# A nanobody against bacterial NIF3: review of the interface

The surface this nanobody covers on bacterial NIF3 (NGG1p interacting factor) has two parts. One is a helical face, where a hydrophobic patch lies among acidic and polar side chains. The other is an adjoining loop that offers backbone groups and amides for hydrogen bonding. Every structure and binding outcome described here comes from computational prediction, with nothing measured.

Target sequence: MSGSNKVKVWLTCPETHSEKLRMAIGDAGIGQIGNYSHCSFVTKGKGYFKPNNKADPHSGQKGKLEEVDEVVIEFVCEKEQIPLLKQIVEDNHPYEEVALDIFPLLNI

Starting nanobody: EVQLAESGGGLVEPGGSLRLSCAASGRTSSIRVMGWGRQAPGKQRELVATINADGKTYYVDSVKGRFTISRDNAKNTVYLQMNSLKPEDTAVYYCNARTYDALTGWEESWGQGTQVTVSS

Backbone model:
């Protein structure tokens, strides 16, 4: 057996969309552990970025470092669920560019 | 314990249609989410469509608008209607179920698979 079928997912999301996104993920069958469903851990934080000249014109703040209130949502899913997860994030996340990182897990 | 049996695969021309069926047996009252995965040669198996107990459906982008997952609860059967088929849809298609039991928790089952080949 080469490794775990599970991956750790790390994504950021504005607080305003966190519940919608978590519910959609759980409703699709992602984040099931033992006798629990919809399992995730949420951490509040600050996101920082500097838009370049191609940023959306209505922002009006090209080249300025931006600070936004975000959450990090962390959970475990199955490797087979990754393409479905990406689509769920795309459908329920307000940003076109999403910080979505996926890490393999070891079998223990 | 849940057992899954797929049928309906075959050879079809591009643009054609197929309907896959998956009959569930055993402890079918424990099923909470059903779905379809596929595995193309040399690739990892990936879920492409699911339907939960509330009837909500989820699809990957590559099949949205072309594939429809549905179920018949009286027959414990889930279907995948596959329209506008493309050569890149060629794969073994597997039925998937996620079950919940208070004593054993969440479990996952896969069927044996049915081959779908889209070729001119």
């Amino acid at each position: 057996m080469s490794g775990s079928n599970k991956v750790k997912v790390w994504l950021t999301c504005p607080e305003t969309h966190s519940e919608k996104l978590r519910m959609a993920i759980g409703d699709a069958g992602i984040g099931q552990i033992g006798n629990y469903s919809h399992c995730s851990f949420v951490t509040k934080g600050k996101g920082y970025f500097k838009p370049n000249n191609k940023a959306d014109p209505h922002s009006g703040q090209k080249g300025k470092l931006e600070e936004v209130d975000e959450v990090v949502i962390e959970f475990v899913c199955e490797k087979e669920q990754i393409p479905l997860l990406k689509q769920i994030v795309e459908d329920n996340h307000p940003y076109e560019e999403v910080a979505l990182d996926i890490f393999p897990l070891l079998n223990i | 314990e849940v057992q899954l049996a797929e049928s309906g695969g075959g050879l079809v021309e591009p643009g054609g249609s197929l309907r896959l069926s998956c009959a569930a047996s055993g402890r079918t009252s424990s099923i909470r989410v059903m779905g379809w995965g596929r595995q193309a040669p040399g690739k990892q198996r990936e879920l492409v469509a699911t339907i939960n107990a509330d009837g909500k459906t989820y699809y990957v982008d590559s099949v949205k608008g072309r594939f429809t997952i549905s179920r018949d609860n009286a027959k414990n059967t889930v279907y995948l209607q596959m329209n506008s088929l493309k050569p890149e849809d060629t794969a073994v298609y597997y039925c998937n179920a996620r079950t919940y039991d208070a004593l054993t928790g969440w479990e996952e089952s896969w069927g044996q698979g049915t081959q779908v080949t889209v070729s001119s």

Numbering runs sequentially along each chain and follows no antibody scheme. At the start, the binder's framework and CDR2 cover the helical face, including target D27, A28, E80, P83, L84 and I88. CDR3 lies along the target loop from G29 to S37 and beside the strand residue E78. Each variant makes replacements in the parent sequence, meaning the best binder so far, and is compared with it.

## The acidic residues D27 and E78

K56T+R98K gives a predicted loss. In the starting design, binder K56 in CDR2 forms a salt bridge with target D27, while binder R98 in CDR3 hydrogen bonds to target Q32 and the backbone of G29. The variant cannot be placed reliably on the target, so its contacts are unknown, and either replacement could be responsible.

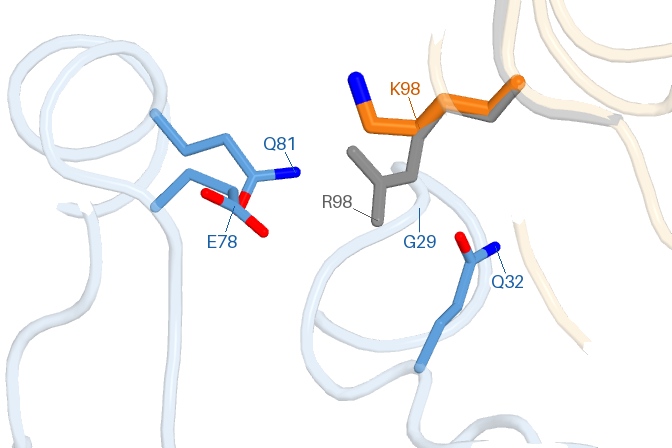
R98K laid onto the earlier design's pose, with the old side chain gray, the new one orange, and target G29, Q32, E78 and Q81 blue. Each close-up shows one of several predicted models, with close polar atoms joined by dashes; a bond that most other predictions lack is treated as absent in the text.

E108S, in CDR3, brings a predicted gain. The binder's glutamate sits close to target E78, whereas the small, neutral serine only grazes it. Relief of charge repulsion is the likely benefit, even though binder R98 stops packing against target Q32. This variant becomes the parent sequence.

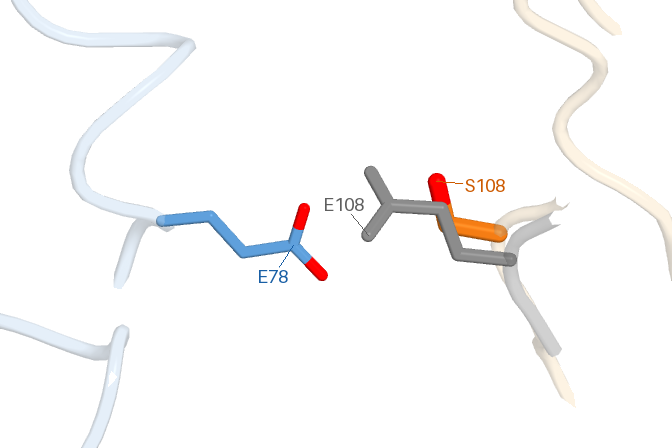
E108S beside target E78.

With R98K+S108P, the result is a predicted loss. In the new parent, binder R98 has a salt bridge to target E78 alongside its hydrogen bonds. Lysine keeps the links to target E78 and Q32 but misses the G29 backbone, perhaps because it lacks arginine's broad array of donors. Proline, like serine, hardly meets the target, though it could also constrain CDR3.

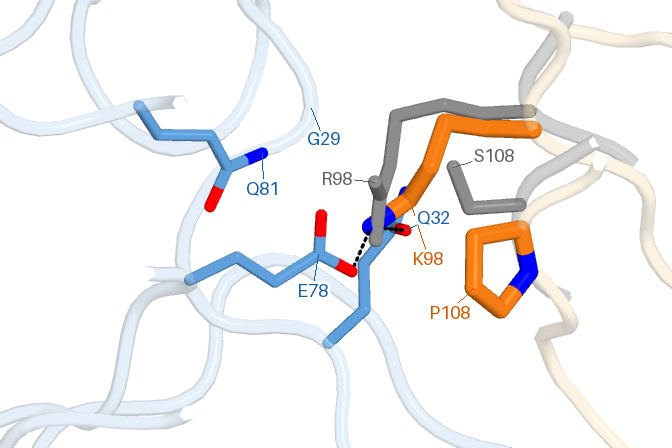
R98K+S108P with target G29, Q32, E78 and Q81.

## The margins of CDR2 and CDR3

Y59L produces a predicted loss. This CDR2 tyrosine brushes target L84 and Q87, and leucine retains only the faint contact with Q87. The neighbouring binder residue Y58 also loses its packing against target D27, which suggests that Y59 may help position CDR2.

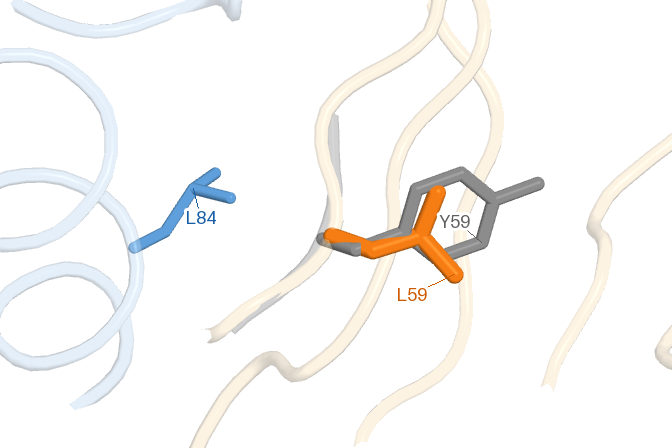
Y59L near target L84.

A large predicted loss follows from T104I+S108L. Before and after, these CDR3 positions make only glancing contact with target N35 and E78, respectively. However, binder R98 loses its hydrogen bond to the target G29 backbone. The bulkier hydrophobic side chains may shift CDR3, although this pair alone cannot show which matters more.

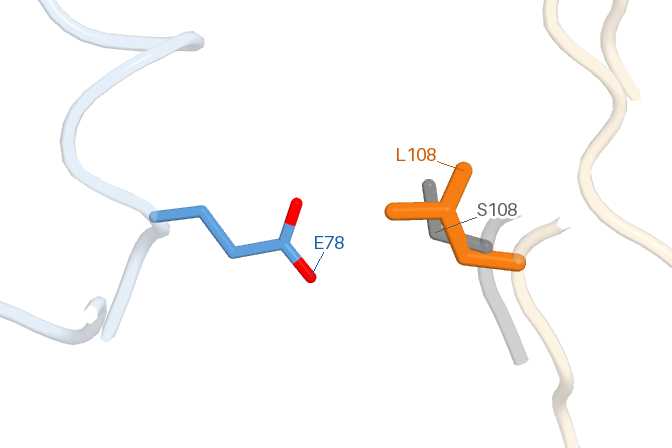
S108L beside target E78.

N52R+Y59T, both in CDR2, also gives a large predicted loss. Binder N52 hydrogen bonds to the backbone of target D27 in the parent, a short connection that a long arginine might struggle to reproduce. No dependable binding arrangement emerges for the variant, so that explanation is tentative, and removing binder Y59 may contribute.

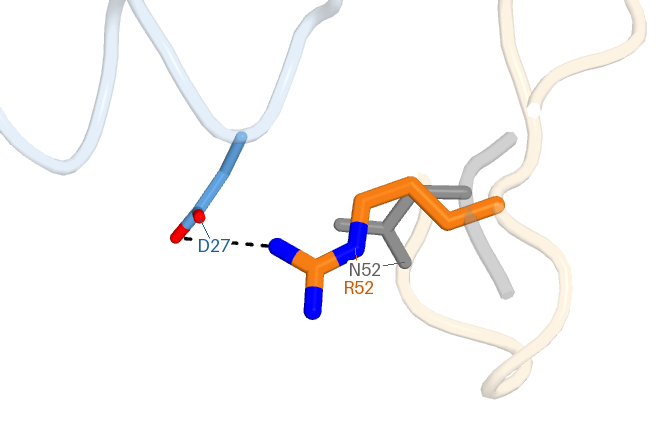
N52R with target D27.

D101E leaves predicted binding essentially unchanged. Either acid at this CDR3 position merely skims target N35, so lengthening the side chain while keeping its charge appears to matter little. The parent sequence keeps D101.

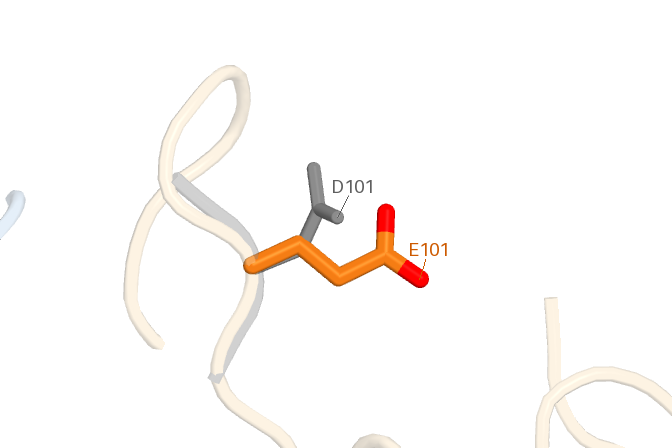
D101E, with no target residue close enough to be drawn.

## The loop from G29 to S37 and the flank of CDR2

For R98F+G105A, the predicted loss is large. Phenylalanine cannot supply the hydrogen bonds and salt bridge that binder R98 makes with target G29, Q32 and E78. Alanine restricts a flexible CDR3 position at the edge of target G34 and N35. Both effects are plausible, but the variant's placement is too uncertain to interpret.

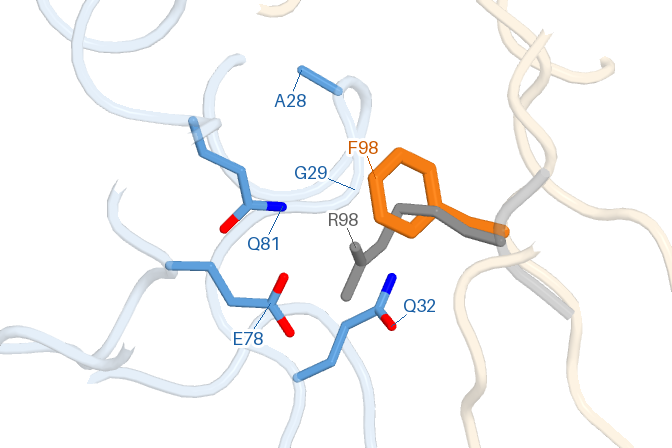
R98F among target A28, G29, Q32, E78 and Q81.

Y100Q+G105Q comes out about level with the parent in the predictions. Binder position 100 gives up its packing on target N35, while the new Q105 rests against target G34 and binder R98 regains packing on target Q32. These changes may offset one another, or each may be minor. Neither replacement is kept.

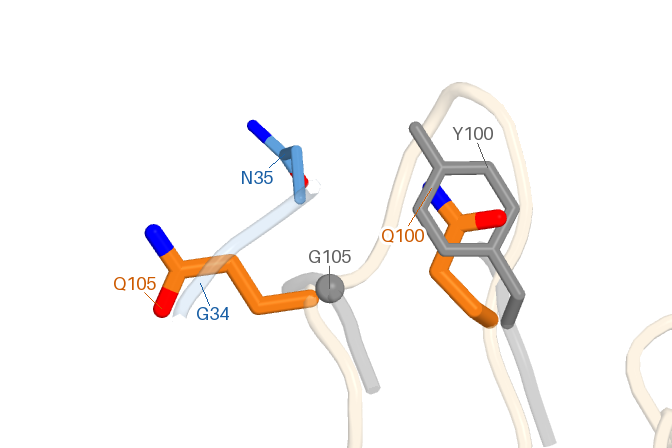
Y100Q+G105Q beside target G34 and N35.

R98Q+W106S leads to a predicted loss. Binder W106 lies across target Q32, N35, Y36 and S37 and hydrogen bonds to the backbone at G34 and Y36; serine retains only the packing on Q32. Glutamine at binder position 98 loses arginine's hydrogen bonds and salt bridge. Binder V33 gains packing on target G29 and binder S108 a hydrogen bond to target E78, apparently too little to compensate.

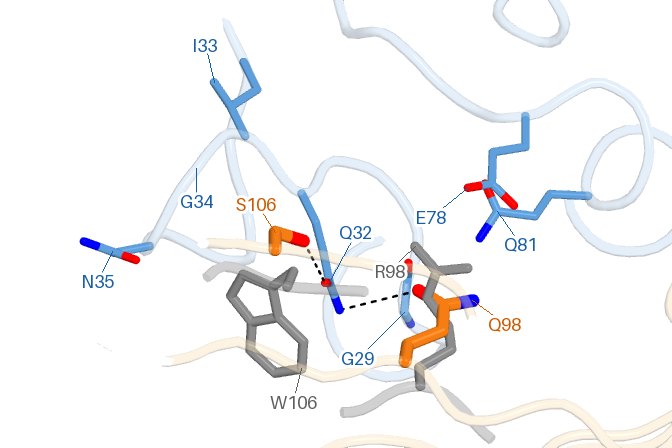
R98Q+W106S with target G29, Q32, G34, N35 and E78.

Combining Y59L+T104I yields a predicted loss. The light contacts with target L84, Q87 and N35 persist and do not explain it. Since the outcome resembles that of Y59L alone, S108L may account for more of the earlier T104I+S108L loss than T104I does.

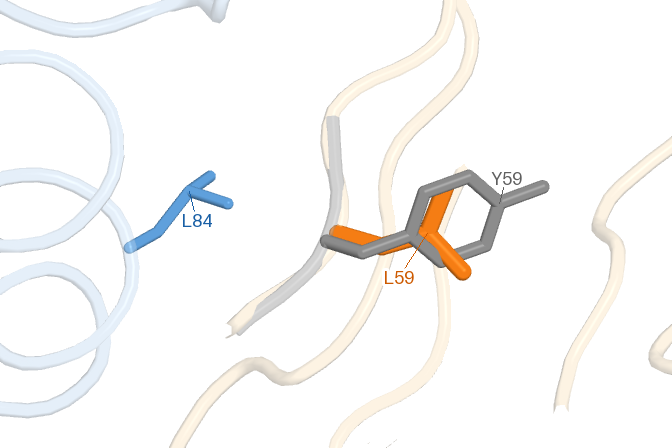
Y59L next to target L84.

T57I+W106Y delivers a predicted gain. Binder Y106 covers the same target loop residues as tryptophan and keeps the main-chain hydrogen bond with target G34, although the bond to target Y36 disappears. Binder position 57, in CDR2, has no consistent target contact as either residue. The contacts therefore leave the gain unexplained, and neither replacement can be credited alone. Both enter the parent sequence, joining E108S.

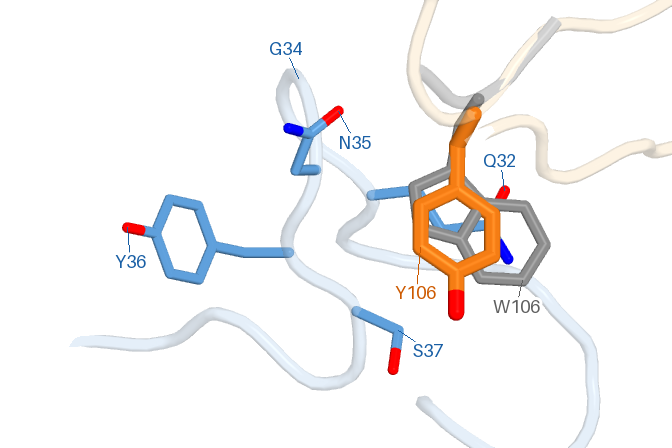
W106Y against target Q32, G34, N35, Y36 and S37.

## The patch around L84 and the adjoining loop

Y58H+T104S makes no appreciable difference to predicted binding. Binder Y58 sits on the hydrophobic patch of target A28, L84 and I88, and the smaller histidine ring still covers L84 and I88, which may be sufficient. Binder position 104 remains at the fringe of target N35. The parent sequence stays as it is.

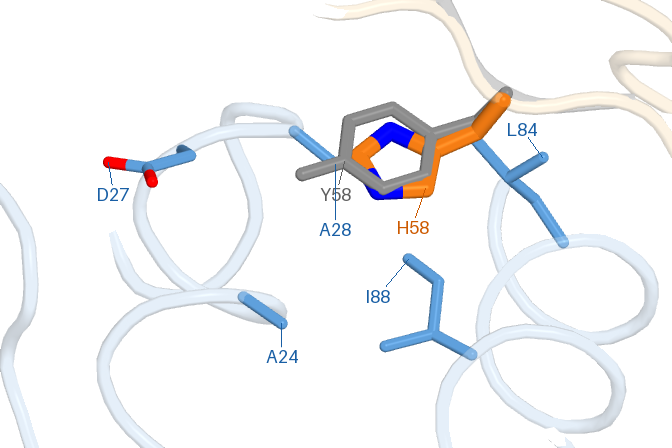
Y58H over target A24, D27, A28, L84 and I88.

On its own, Y106N causes a predicted loss. Asparagine packs against target G34 and hydrogen bonds to its backbone, but abandons tyrosine's packing across target Q32, N35, Y36 and S37. Binder V33 picks up a contact with target A28. This single replacement suggests that the loop is better served by a broad ring than by a small polar group.

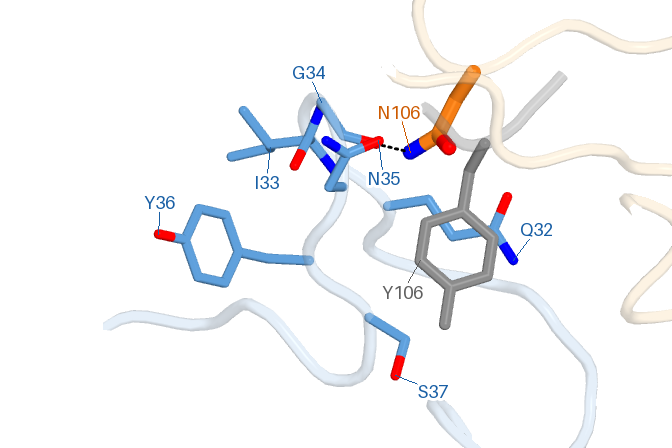
Y106N along the target loop from Q32 to S37.

T50D, in CDR2, registers a predicted loss. Both side chains lie against target L84, but aspartate brings a charge to this hydrophobic surface, probably at a cost in desolvation. The surroundings also rearrange: binder Y58 leaves target A28 and L84 for D91 and N92, binder L47 meets target L84, and binder K56 loses its salt bridge with target D27.

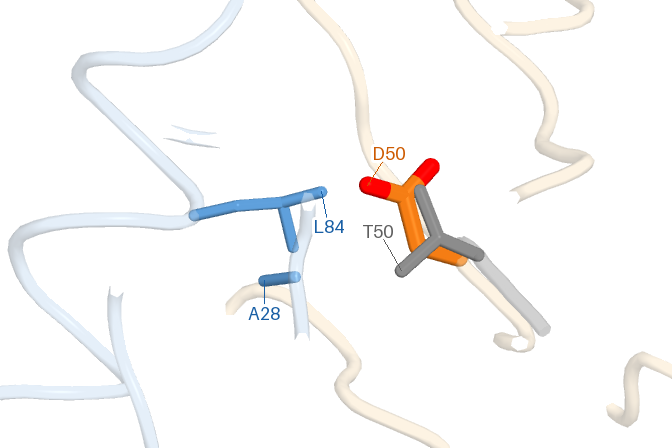
T50D beside target A28 and L84.

Y106S+S108K results in a large predicted loss. Serine removes the ring that spans the target loop, and lysine puts a long side chain where binder S108 only skirts target E78. Opposite charges might be expected to help there, but the variant has no trustworthy modelled arrangement, and the two effects cannot be separated.

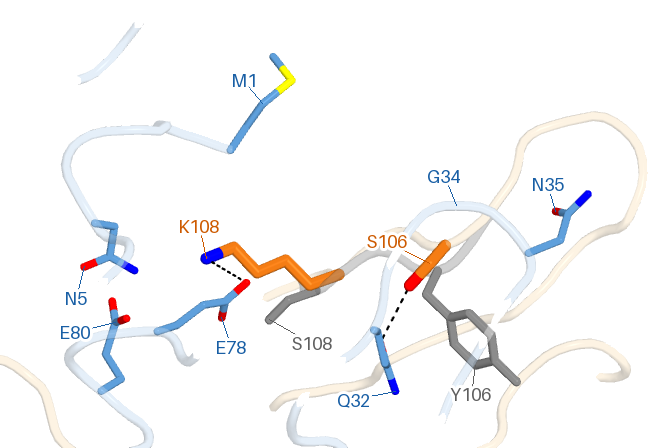
Y106S+S108K with target residues including Q32, G34, N35, E78 and E80.

The outcome for R98Y+A102I is a predicted loss. Tyrosine trades arginine's contacts with target G29, Q32 and E78 for a hydrogen bond to target Q81, and binder D61 ends up near the like-charged target E90. Binder position 102 stays in marginal contact with target N35. Losing the arginine network is the likelier cause, though it is not isolated here.

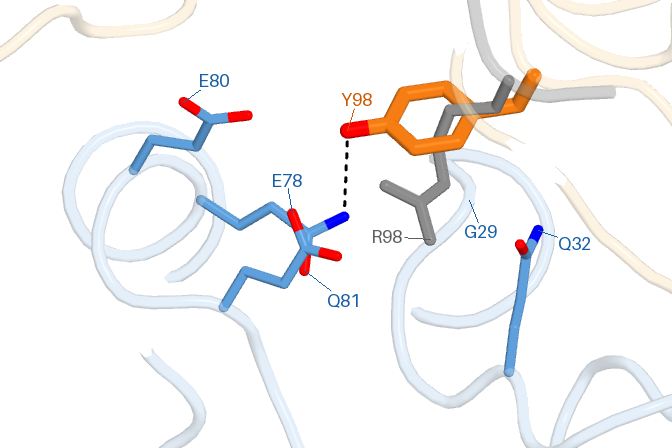
R98Y among target G29, Q32, E78, E80 and Q81.

Y58F+Y100H shows a predicted gain. Binder F58 keeps the packing on target A28, L84 and I88 and adds D27. Binder H100 hydrogen bonds to target N35, where tyrosine only packs, while the backbone of binder G105 loses its bond to that residue. A less polar ring may suit the patch and a polar one the amide, but their contributions are not separated. Both replacements are kept.

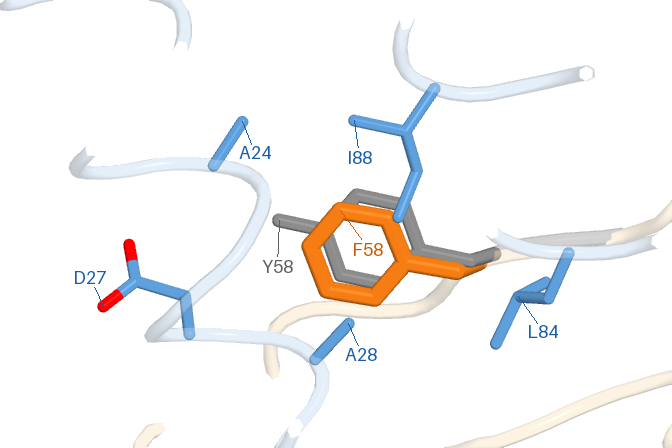
Y58F over target A24, D27, A28, L84 and I88.

## The interface as a whole

The best design carries T57I+Y58F+Y100H+W106Y+E108S. It represents a large predicted gain over the start, and its interface is modelled with confidence.

Final nanobody: EVQLAESGGGLVEPGGSLRLSCAASGRTSSIRVMGWGRQAPGKQRELVATINADGKIFYVDSVKGRFTISRDNAKNTVYLQMNSLKPEDTAVYYCNARTHDALTGYESSWGQGTQVTVSS

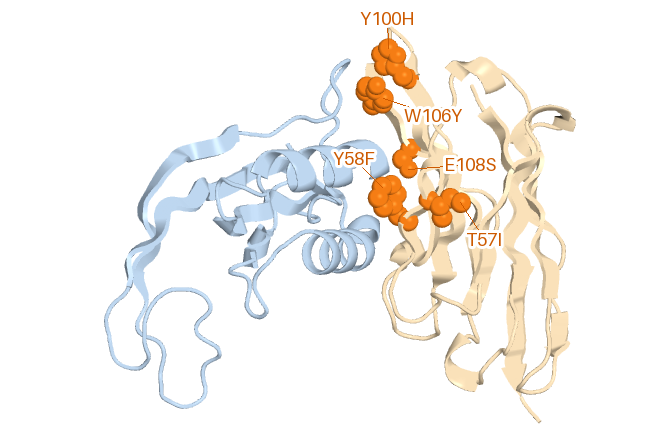
The final complex, with the target pale blue, the binder pale orange, and side chains that differ from the start as orange spheres.

On the helical face, the predictions favor a ring at binder position 58 over target A28, L84 and I88, with neutral threonine preferred to aspartate at position 50. Binder N52 and K56 hold target D27 through a hydrogen bond and a salt bridge. The framework completes this side, with binder R45, L47 and W110 at target E80, binder E46 and V60 at target P83, and binder D61 and K64 around target Q87 and D91. No variant tests those framework positions.

Along the target loop, the predictions favor an aromatic residue at binder position 106 and arginine at 98, which links target G29, Q32 and E78. Every variant lacking that arginine fares worse, although each carries a second replacement. Binder H100 supplies a hydrogen bond to target N35, and small, neutral serine is the best of the residues tried at binder position 108.

The predictions argue against an acid facing target E78 or L84 and against a small side chain at binder position 106. Variants with proline, leucine or lysine at binder position 108 also lose ground, always as part of a pair. Binder Y59 is best retained despite its faint contacts, since a residue can matter to predicted binding while hardly touching the target.